The target was a DUF3253 domain-containing protein from Dothideomycetidae.

Target sequence: MDEGARNTVEEHLRDFLAKREPPKTLCPSEVARALSAEELNSLGHANWRDAMPSIREVAWRLRAEGVCEVMQKGNPVPQNIHLEDITGPIRLRRPT

Starting antibody Fv, with the heavy chain (HC) and light chain (LC) each numbered sequentially: VH: EVQLVQSGAEVKKPGASVKVSCKASGYTFTEYAIHWVRQAPGQGLEWIGYIFPLDGESTYRRKFQGRVTMTADTSTSTVYMELSSLRSEDTAVYYCARGDQRSETITYFAYWGQGTLVTVSS VL: DVQVTQSPSSLSASVGDRVTITCRSSQSLEESNYGNDLSWYLHKPGKAPQLLIYEASNRASGVPDRFSGSGSGTDFTLTISSLQPEDFATYYCQQDYGNVWTFGQGTKVEIK

The predicted pose of the binder on its target:
């Protein structure tokens, strides 16, 4: 994923985070579903679901930068849990 | 088994509000969104919005923005949809339906409440 | 918003007929590992809608095998291979691609 594509995903994600006031969360799929056909094509994806790994990568990077929290079942995912180790649905939230 | 049980029929005057309940059982209530869909007489199905019970996050179709409010009570596993400033065209059967966890899966509605008729007349 | 449009709006058929209903989307609903973000529902007055087909072609649990879904991208079809008396109802397609869930306008199937 090149820098321009990553910036596009990050911009959408930050917009959702700004609109969603804690304790409310957002699903990563909301970000993916908001990508236009042109944005998906520039990411090298044919559809929003193919973009999901890219959304999760950006979310984990933003978590490391303190921009968002990654949540499962209402609790922050421990900082020692890596993207490749997570299983099941996640949600994203601005830090409190 | 998954069940969604809705409150009974309502008759309202224009300008009033209505609050319809949807009690869920048979699954982990906080892990799935509840969607609301209505059908006016002679019309098709119309999606209204959803609520995610764990944190109260909700999204509404633009035409209902400002008139609809969805809330969840996790202690009773019940979702409420309140529609205000009622008009005659709001006469419809209102259904709750269980969506997915709004994660990486496709959302389709396998489980529906029995429907609540709301009649708006003078 | 992603729009879906059904054809026809209504049809009349006899028991035993093959019935075909189409749904066209304003943009592609195709997903790489999951098929297509389209579902079909049956709705009778006084009853809740019933899921028939999910992901364009998968029959929901308990749905008779005379119901089948097909298509991809923007063009989708629901087929009833041999219409039964209990099959007269209104049928809806529904897309799950965007952040707004939309239904087709419905197709009323009437028995002659």
């Amino acid at each position: 994923m090149d820098e321009g594509a990553r910036n596009t995903v990050e911009e959408h994600l930050r917009d959702f985070l700004a609109k969603r006031e804690p304790p409310k969360t957002l699903c990563p799929s909301e970000v993916a579903r908001a990508l236009s056909a042109e944005e998906l094509n520039s990411l090298g994806h044919a559809n929003w679901r193919d973009a999901m790994p890219s959304i999760r990568e950006v979310a984990w990077r933003l978590r490391a930068e303190g921009v968002c929290e990654v949540m499962q079942k209402g609790n922050p995912v421990p900082q020692n849990i890596h993207l490749e180790d997570i299983t099941g649905p996640i949600r994203l939230r601005r830090p409190t | 088994e998954v069940q969604l049980v809705q409150s009974g029929a309502e008759v309202k005057k224009p300008g009033a509000s209505v609050k319809v309940s949807c009690k869920a059982s048979g699954y982990t209530f906080t892990e799935y969104a509840i969607h609301w869909v209505r059908q006016a007489p002679g019309q098709g199905l119309e999606w209204i919005g959803y609520i995610f019970p764990l944190d109260g996050e909700s999204t509404y179709r633009r035409k209902f923005q400002g008139r609809v409010t969805m809330t969840a009570d996790t202690s009773t596993s019940t979702v409420y949809m309140e529609l205000s400033s009622l008009r005659s065209e709001d006469t419809a059967v209102y259904y709750c339906a269980r969506g997915d966890q709004r994660s990486e899966t496709i959302t389709y509605f396998a489980y529906w409440g029995q429907g609540t008729l709301v009649t708006v007349s003078s | 918003d992603v729009q879906v449009t059904q054809s026809p709006s209504s049809l009349s058929a006899s028991v035993g007929d093959r019935v075909t209903i189409t749904c066209r989307s304003s943009q592609s609903l195709e997903e790489s590992n999951y098929g297509n973000d389209l579902s079909w529902y049956l709705h009778k007055p006084g009853k809740a809608p019933q899921l028939l087909i999910y992901e364009a072609s998968n029959r929901a649990s308990g749905v008779p095998d005379r119901f089948s879904g097909s298509g991809s991208g923007t063009d989708f079809t629901l087929t009833i291979s041999s219409l039964q008396p209990e099959d007269f109802a209104t049928y809806y397609c529904q897309q799950d691609y965007g952040n707004v869930w939309t239904f087709g306008q419905g197709t009323k199937v009437e028995i002659k």

All structures and binding effects described here were predicted by computation, and none was measured.

The first mutant carried HC F52E, replacing a CDR-H2 phenylalanine that lay against target R91. It was predicted to bind far worse than the starting design, which remained the current lead. No reliable model of the complex emerged. Although glutamate can pair with arginine, its charge apparently could not substitute for a broad aromatic surface.

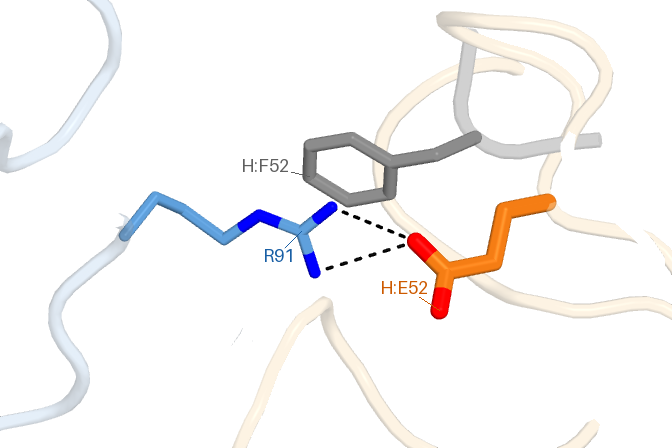
HC F52E is shown beside target R91, with the old side chain in gray, the new one in orange and target residues in blue. These views use one predicted model apiece and draw its polar contacts as dashes; the text follows the consensus of the predictions, so the two can differ.

HC Q101G removed a CDR-H3 side chain that had no consistent contact with the target. Predicted affinity was lower, and the mutant could not be placed with confidence. Lost contacts did not explain this, although glycine may have made the loop too flexible.

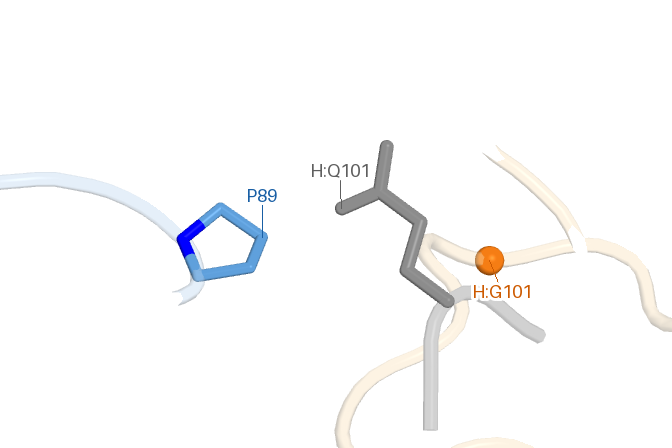
HC Q101G is overlaid on the earlier design's pose, near target P89.

In the same loop, HC S103I replaced a serine that only grazed target C27 and P89. This mutant scored far below the current lead, and its binding mode was uncertain. A hydrophobic side chain that branches close to the backbone may have fitted this part of the loop poorly.

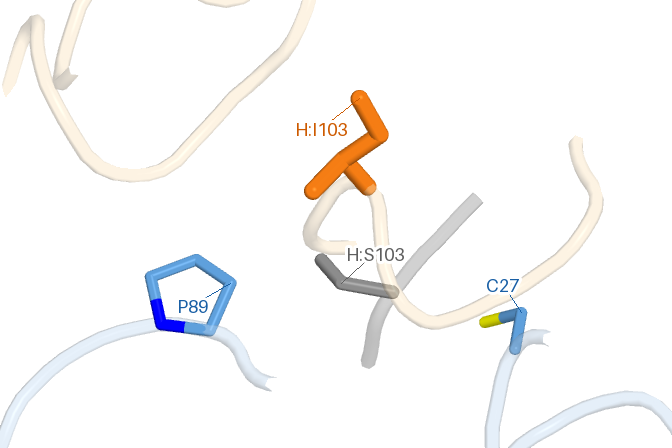
HC S103I is shown with target C27 and P89.

HC T105D introduced a negative charge at a CDR-H3 threonine with no regular partner on the target. The replacement was predicted to be harmful. There was no dependable structure to show why, but an acid directly after HC E104 might have disturbed the loop through repulsion.

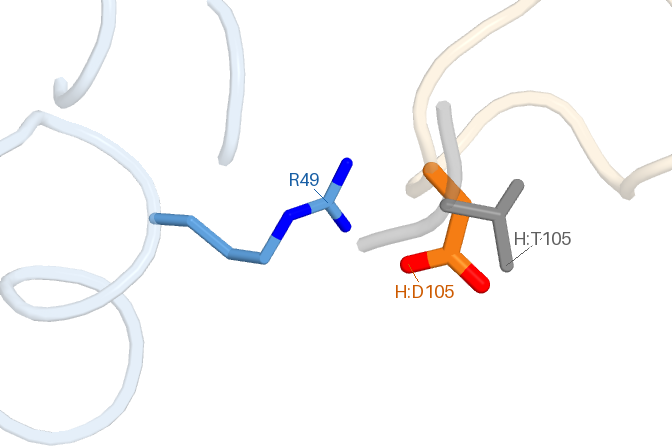
HC T105D is shown with target R49.

LC Y34T exchanged a CDR-L1 tyrosine, which rested on target R49, for the smaller threonine. The mutant was predicted to bind worse and had no well-defined position on the target. Either the loss of that packing or a poor fit of the branched threonine could have been responsible in this background.

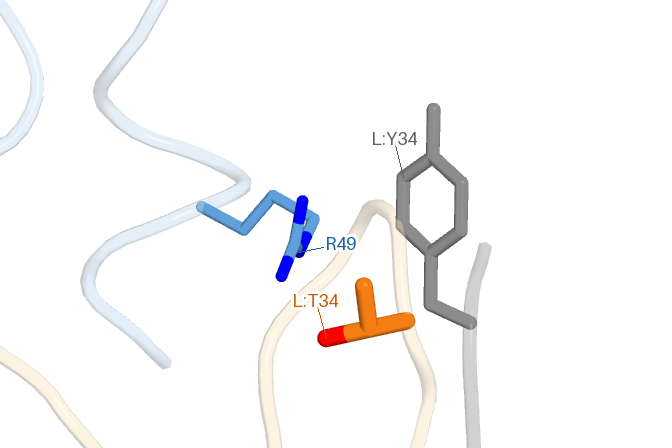
LC Y34T is overlaid on the earlier design's pose, next to target R49.

LC D96L replaced a CDR-L3 aspartate that was hydrogen-bonded through its backbone to target R33. Predicted affinity was much higher, and this mutant became the current lead. The leucine packed against target R33, and the antibody shifted on the target. HC E104 gained packing with target C27 and P89 and a backbone hydrogen bond to target S29, while LC E31 lost its contacts with target N47 and W48. Leucine probably suited the hydrocarbon stretch of the arginine side chain, and the closer seating of CDR-H3 may have supplied part of the benefit.

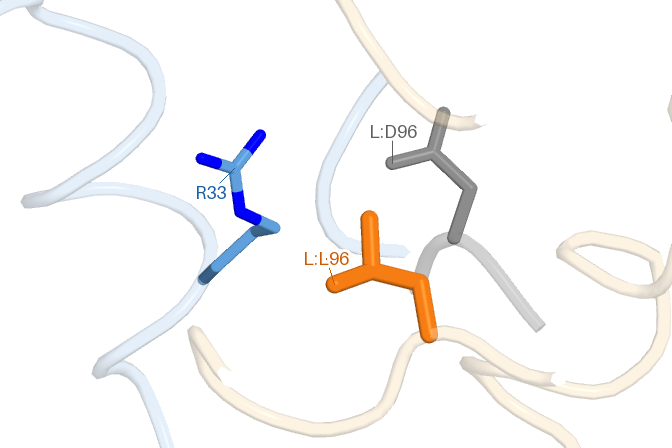
LC D96L is shown beside target R33.

On that background, HC E104V altered a well-connected CDR-H3 residue. The glutamate packed against target C27, M52 and P89, formed a salt bridge with target R56, and made hydrogen bonds to target S29 and the backbone of target I90. The mutant was predicted to bind far worse and yielded no trustworthy complex. Valine, being short and nonpolar, presumably could neither reach as far nor replace the polar interactions of the carboxylate.

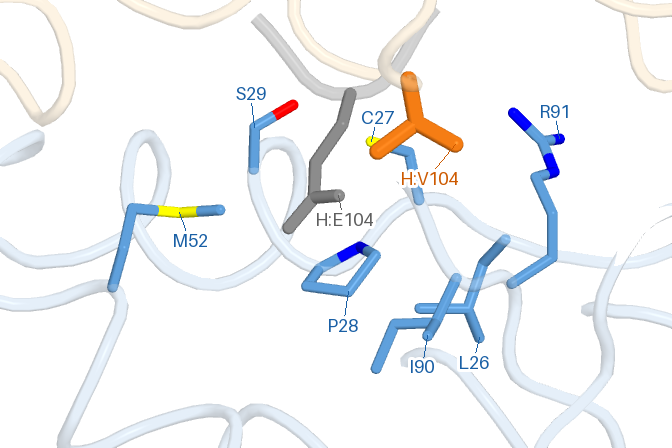
HC E104V is overlaid on the earlier design's pose, among target L26, C27, P28, S29, M52, I90 and R91.

LC L96W enlarged the leucine that lay against target R33. Predicted affinity was far lower than for the current lead, so leucine was retained. The bound arrangement was unresolved, but the rigid indole was probably too large for the space. Hydrophobic character alone did not appear sufficient at this position.

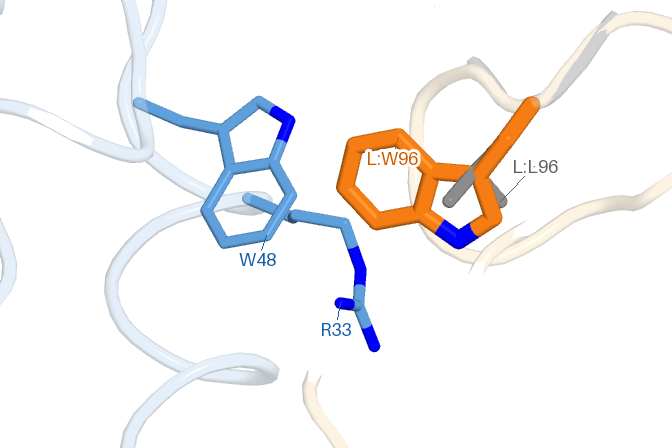
LC L96W is overlaid on the earlier design's pose, with target R33 and W48.

HC L54T changed a CDR-H2 leucine that packed against K73 and G74 in a target loop. It scored below the current lead. Threonine kept only a faint contact with target G74, suggesting that the longer, nonpolar leucine was better able to cover this loop.

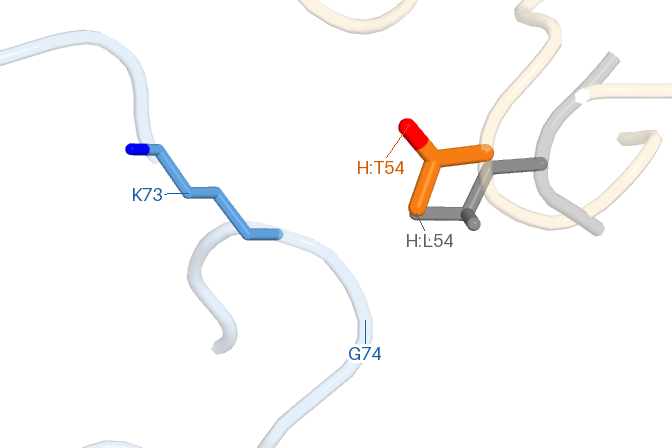
HC L54T is shown with target K73 and G74.

LC G98K added a long, positively charged side chain to CDR-L3, where glycine had just brushed target R33. The replacement was predicted to be helpful and was carried forward with LC D96L. Lysine made only light contact with target R33, A34 and L35, while HC Y50 gained a hydrogen bond to target E30. These modest contacts did not clearly account for the gain, which may have come partly from a small adjustment of the surrounding interface.

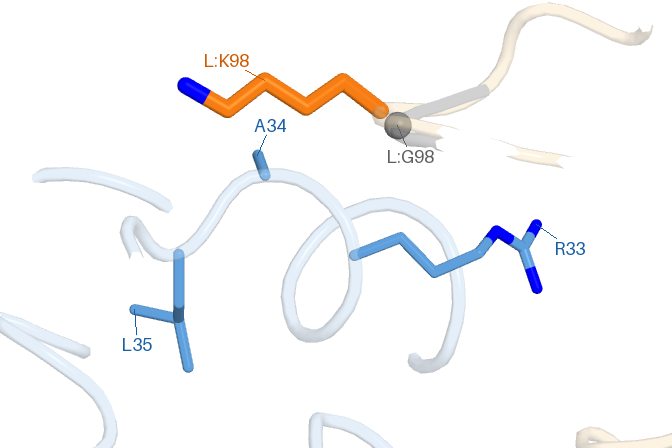
LC G98K is shown with target R33, A34 and L35.

HC E104Q neutralized the glutamate that paired with target R56 and contacted target C27, S29, M52, P89 and I90. The mutant was predicted to bind worse than the current lead. Glutamine formed no salt bridge and only skimmed target C27, S29 and P89. Because it closely matches glutamate in shape, this result and the valine result together suggested that the negative charge helped hold the side chain in place.

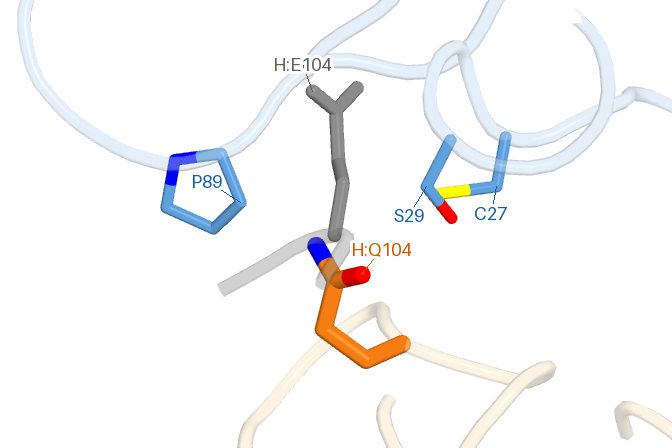
HC E104Q is shown with target C27, S29 and P89, with the earlier binder overlaid on the new pose.

HC E57A shortened a CDR-H2 glutamate that packed against target R20 and formed a salt bridge with it, while also lying near the like charge of target E30. Predicted affinity was higher, and the mutant became the current lead. Alanine still packed against target R20, and HC T59 gained a hydrogen bond to that arginine. Relief of the repulsion, together with the new bond, probably outweighed the lost salt bridge.

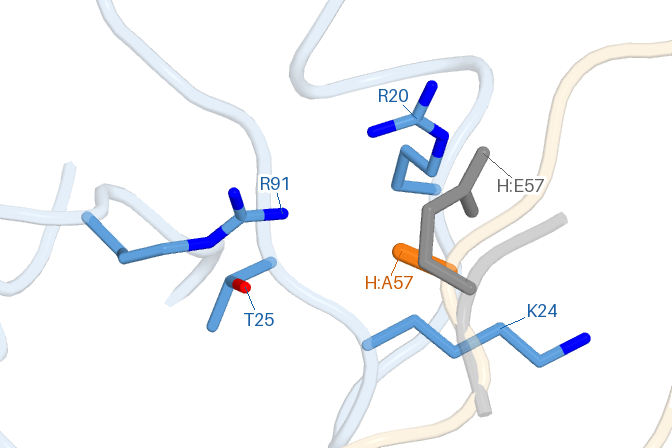
HC E57A is shown with target R20, K24, T25 and R91.

HC S58T added a methyl group to the neighboring serine, which had only marginal contact with target R20. The mutant scored about level with the current lead and was not adopted. Threonine touched the arginine just as lightly, consistent with a position at the edge of the interface.

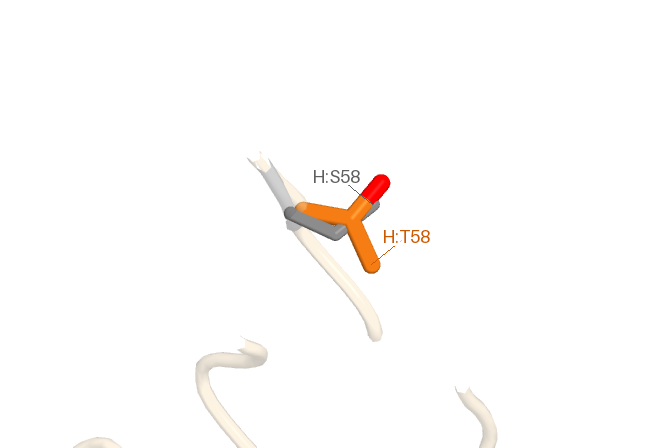
HC S58T is shown with no target residue close enough to be drawn.

HC Y50S removed the CDR-H2 tyrosine that was hydrogen-bonded to target E30. The replacement was predicted to be harmless but offered no gain, so tyrosine stayed. Serine made no lasting target contact. Elsewhere, HC E104 gained packing with target P28 and HC T105 with target R49, while HC R102 lost its packing with target P89. Either the hydrogen bond contributed little or these rearrangements offset its loss.

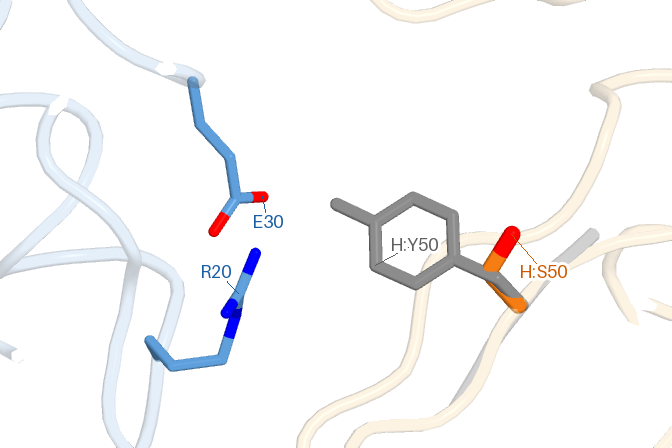
HC Y50S is shown with target R20 and E30.

HC S103N replaced the CDR-H3 serine, which in the current lead lightly touched target C27 and R91. Predicted affinity was essentially unchanged, and serine was kept. Asparagine made only a glancing contact with target P89. In contrast to isoleucine, a polar side chain of moderate size seemed to be accommodated.

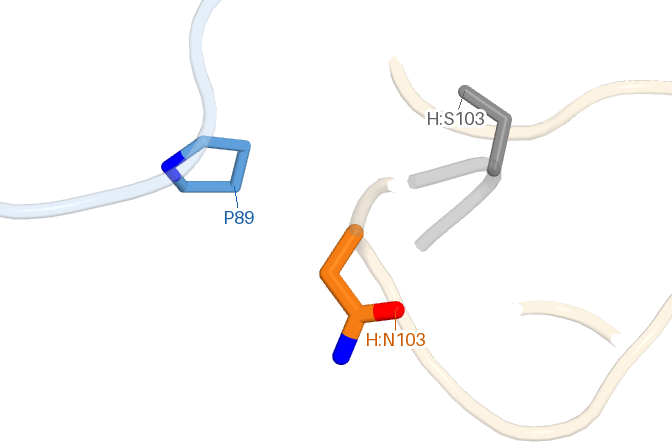
HC S103N is shown near target P89, with the earlier binder overlaid on the new pose.

HC G56Q placed a side chain on a CDR-H2 glycine that sat at the fringe of target K24. The mutant was predicted to bind about as well as the current lead and was not carried forward. Contact with the lysine remained slight, so the glutamine probably faced mostly toward solvent. A hydrogen bond from LC Y34 to the backbone of target R33 disappeared without evident cost.

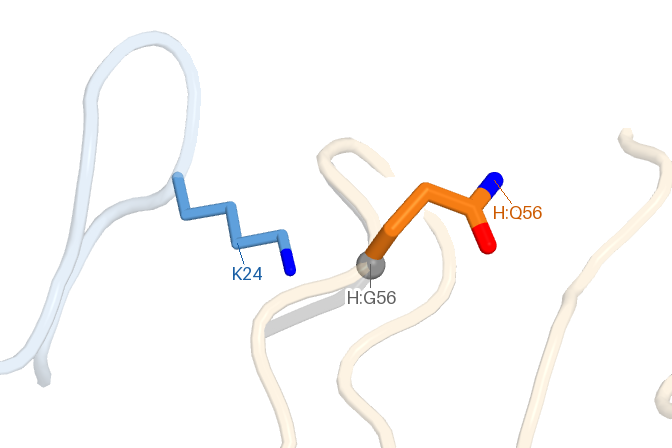
HC G56Q is shown beside target K24.

HC S103D put an acid in place of the serine that grazed target C27 and R91. It was predicted to be neutral, leaving the current lead in place. Aspartate kept the same faint contacts without forming a salt bridge to target R91, and the bond between LC Y34 and the backbone of target R33 was again lost. A nearby opposite charge was apparently not enough to bring a benefit.

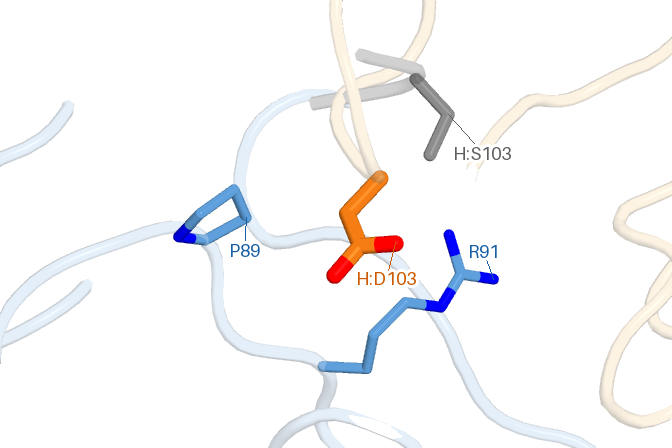
HC S103D is shown with target P89 and R91.

LC Y34A removed the CDR-L1 ring that by then packed against target R33 and W48 and was hydrogen-bonded to the backbone of target R33. Predicted affinity stayed about the same, and the replacement was not adopted. Alanine had no persistent target contact, so the tyrosine appeared dispensable in this design. The earlier penalty for threonine may have reflected its branched shape or the different starting pose, in which the tyrosine lay on target R49. The two mutants could not separate these explanations.

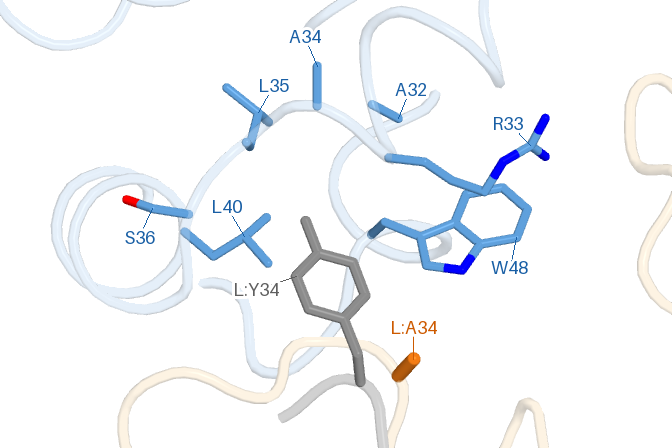
LC Y34A is shown with target A32, R33, A34, L35, S36, L40 and W48.

The best design overall combined LC D96L, LC G98K and HC E57A. It was predicted to bind far better than the starting design, and its interface was modelled with confidence.

Final sequence: VH: EVQLVQSGAEVKKPGASVKVSCKASGYTFTEYAIHWVRQAPGQGLEWIGYIFPLDGASTYRRKFQGRVTMTADTSTSTVYMELSSLRSEDTAVYYCARGDQRSETITYFAYWGQGTLVTVSS VL: DVQVTQSPSSLSASVGDRVTITCRSSQSLEESNYGNDLSWYLHKPGKAPQLLIYEASNRASGVPDRFSGSGSGTDFTLTISSLQPEDFATYYCQQLYKNVWTFGQGTKVEIK

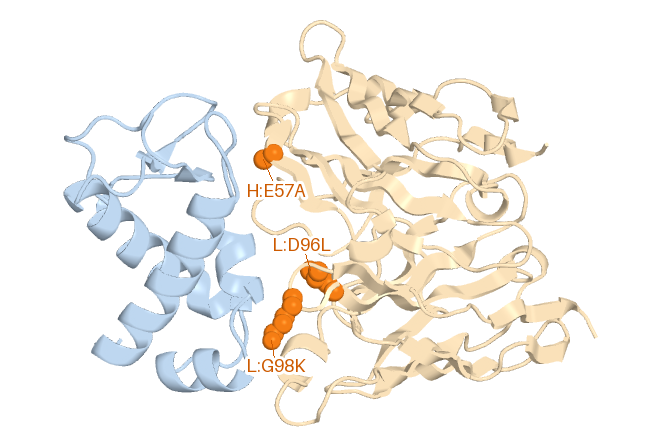
The whole final complex is shown with the target in pale blue, the binder in pale orange and the side chains that differ from the start as orange spheres.

Taken together, the predictions favored a glutamate at HC 104, where it paired with target R56 and packed against target C27 and P89. They also favored a medium-sized hydrophobic residue at LC 96, where leucine against target R33 gave the largest gain. In CDR-H2, the preferred residues were an aromatic ring at HC 52 against target R91, leucine at HC 54 against target K73, and a small neutral residue at HC 57 near target R20 and E30. Lysine was preferred to glycine at LC 98, for less certain reasons. The final model also joined HC D55 to target K24 and T25, HC T107 and LC D37 to target W48 and R49, LC E55 to target R49, and LC N99 to target E30 and R33, but these binder positions were never varied.

The predictions disfavored removing the charge at HC 104, enlarging LC 96 to tryptophan, and placing acids at HC 52, HC 57, HC 105 or LC 96, despite the many arginines on this face of the target. Glycine at HC 101, isoleucine at HC 103 and threonine at HC 54 were also unfavorable, as was threonine at LC 34 in the starting design. The replacements tried at HC 50, HC 56 and HC 58, asparagine or aspartate at HC 103, and alanine at LC 34 in the final background were tolerated without predicted gain.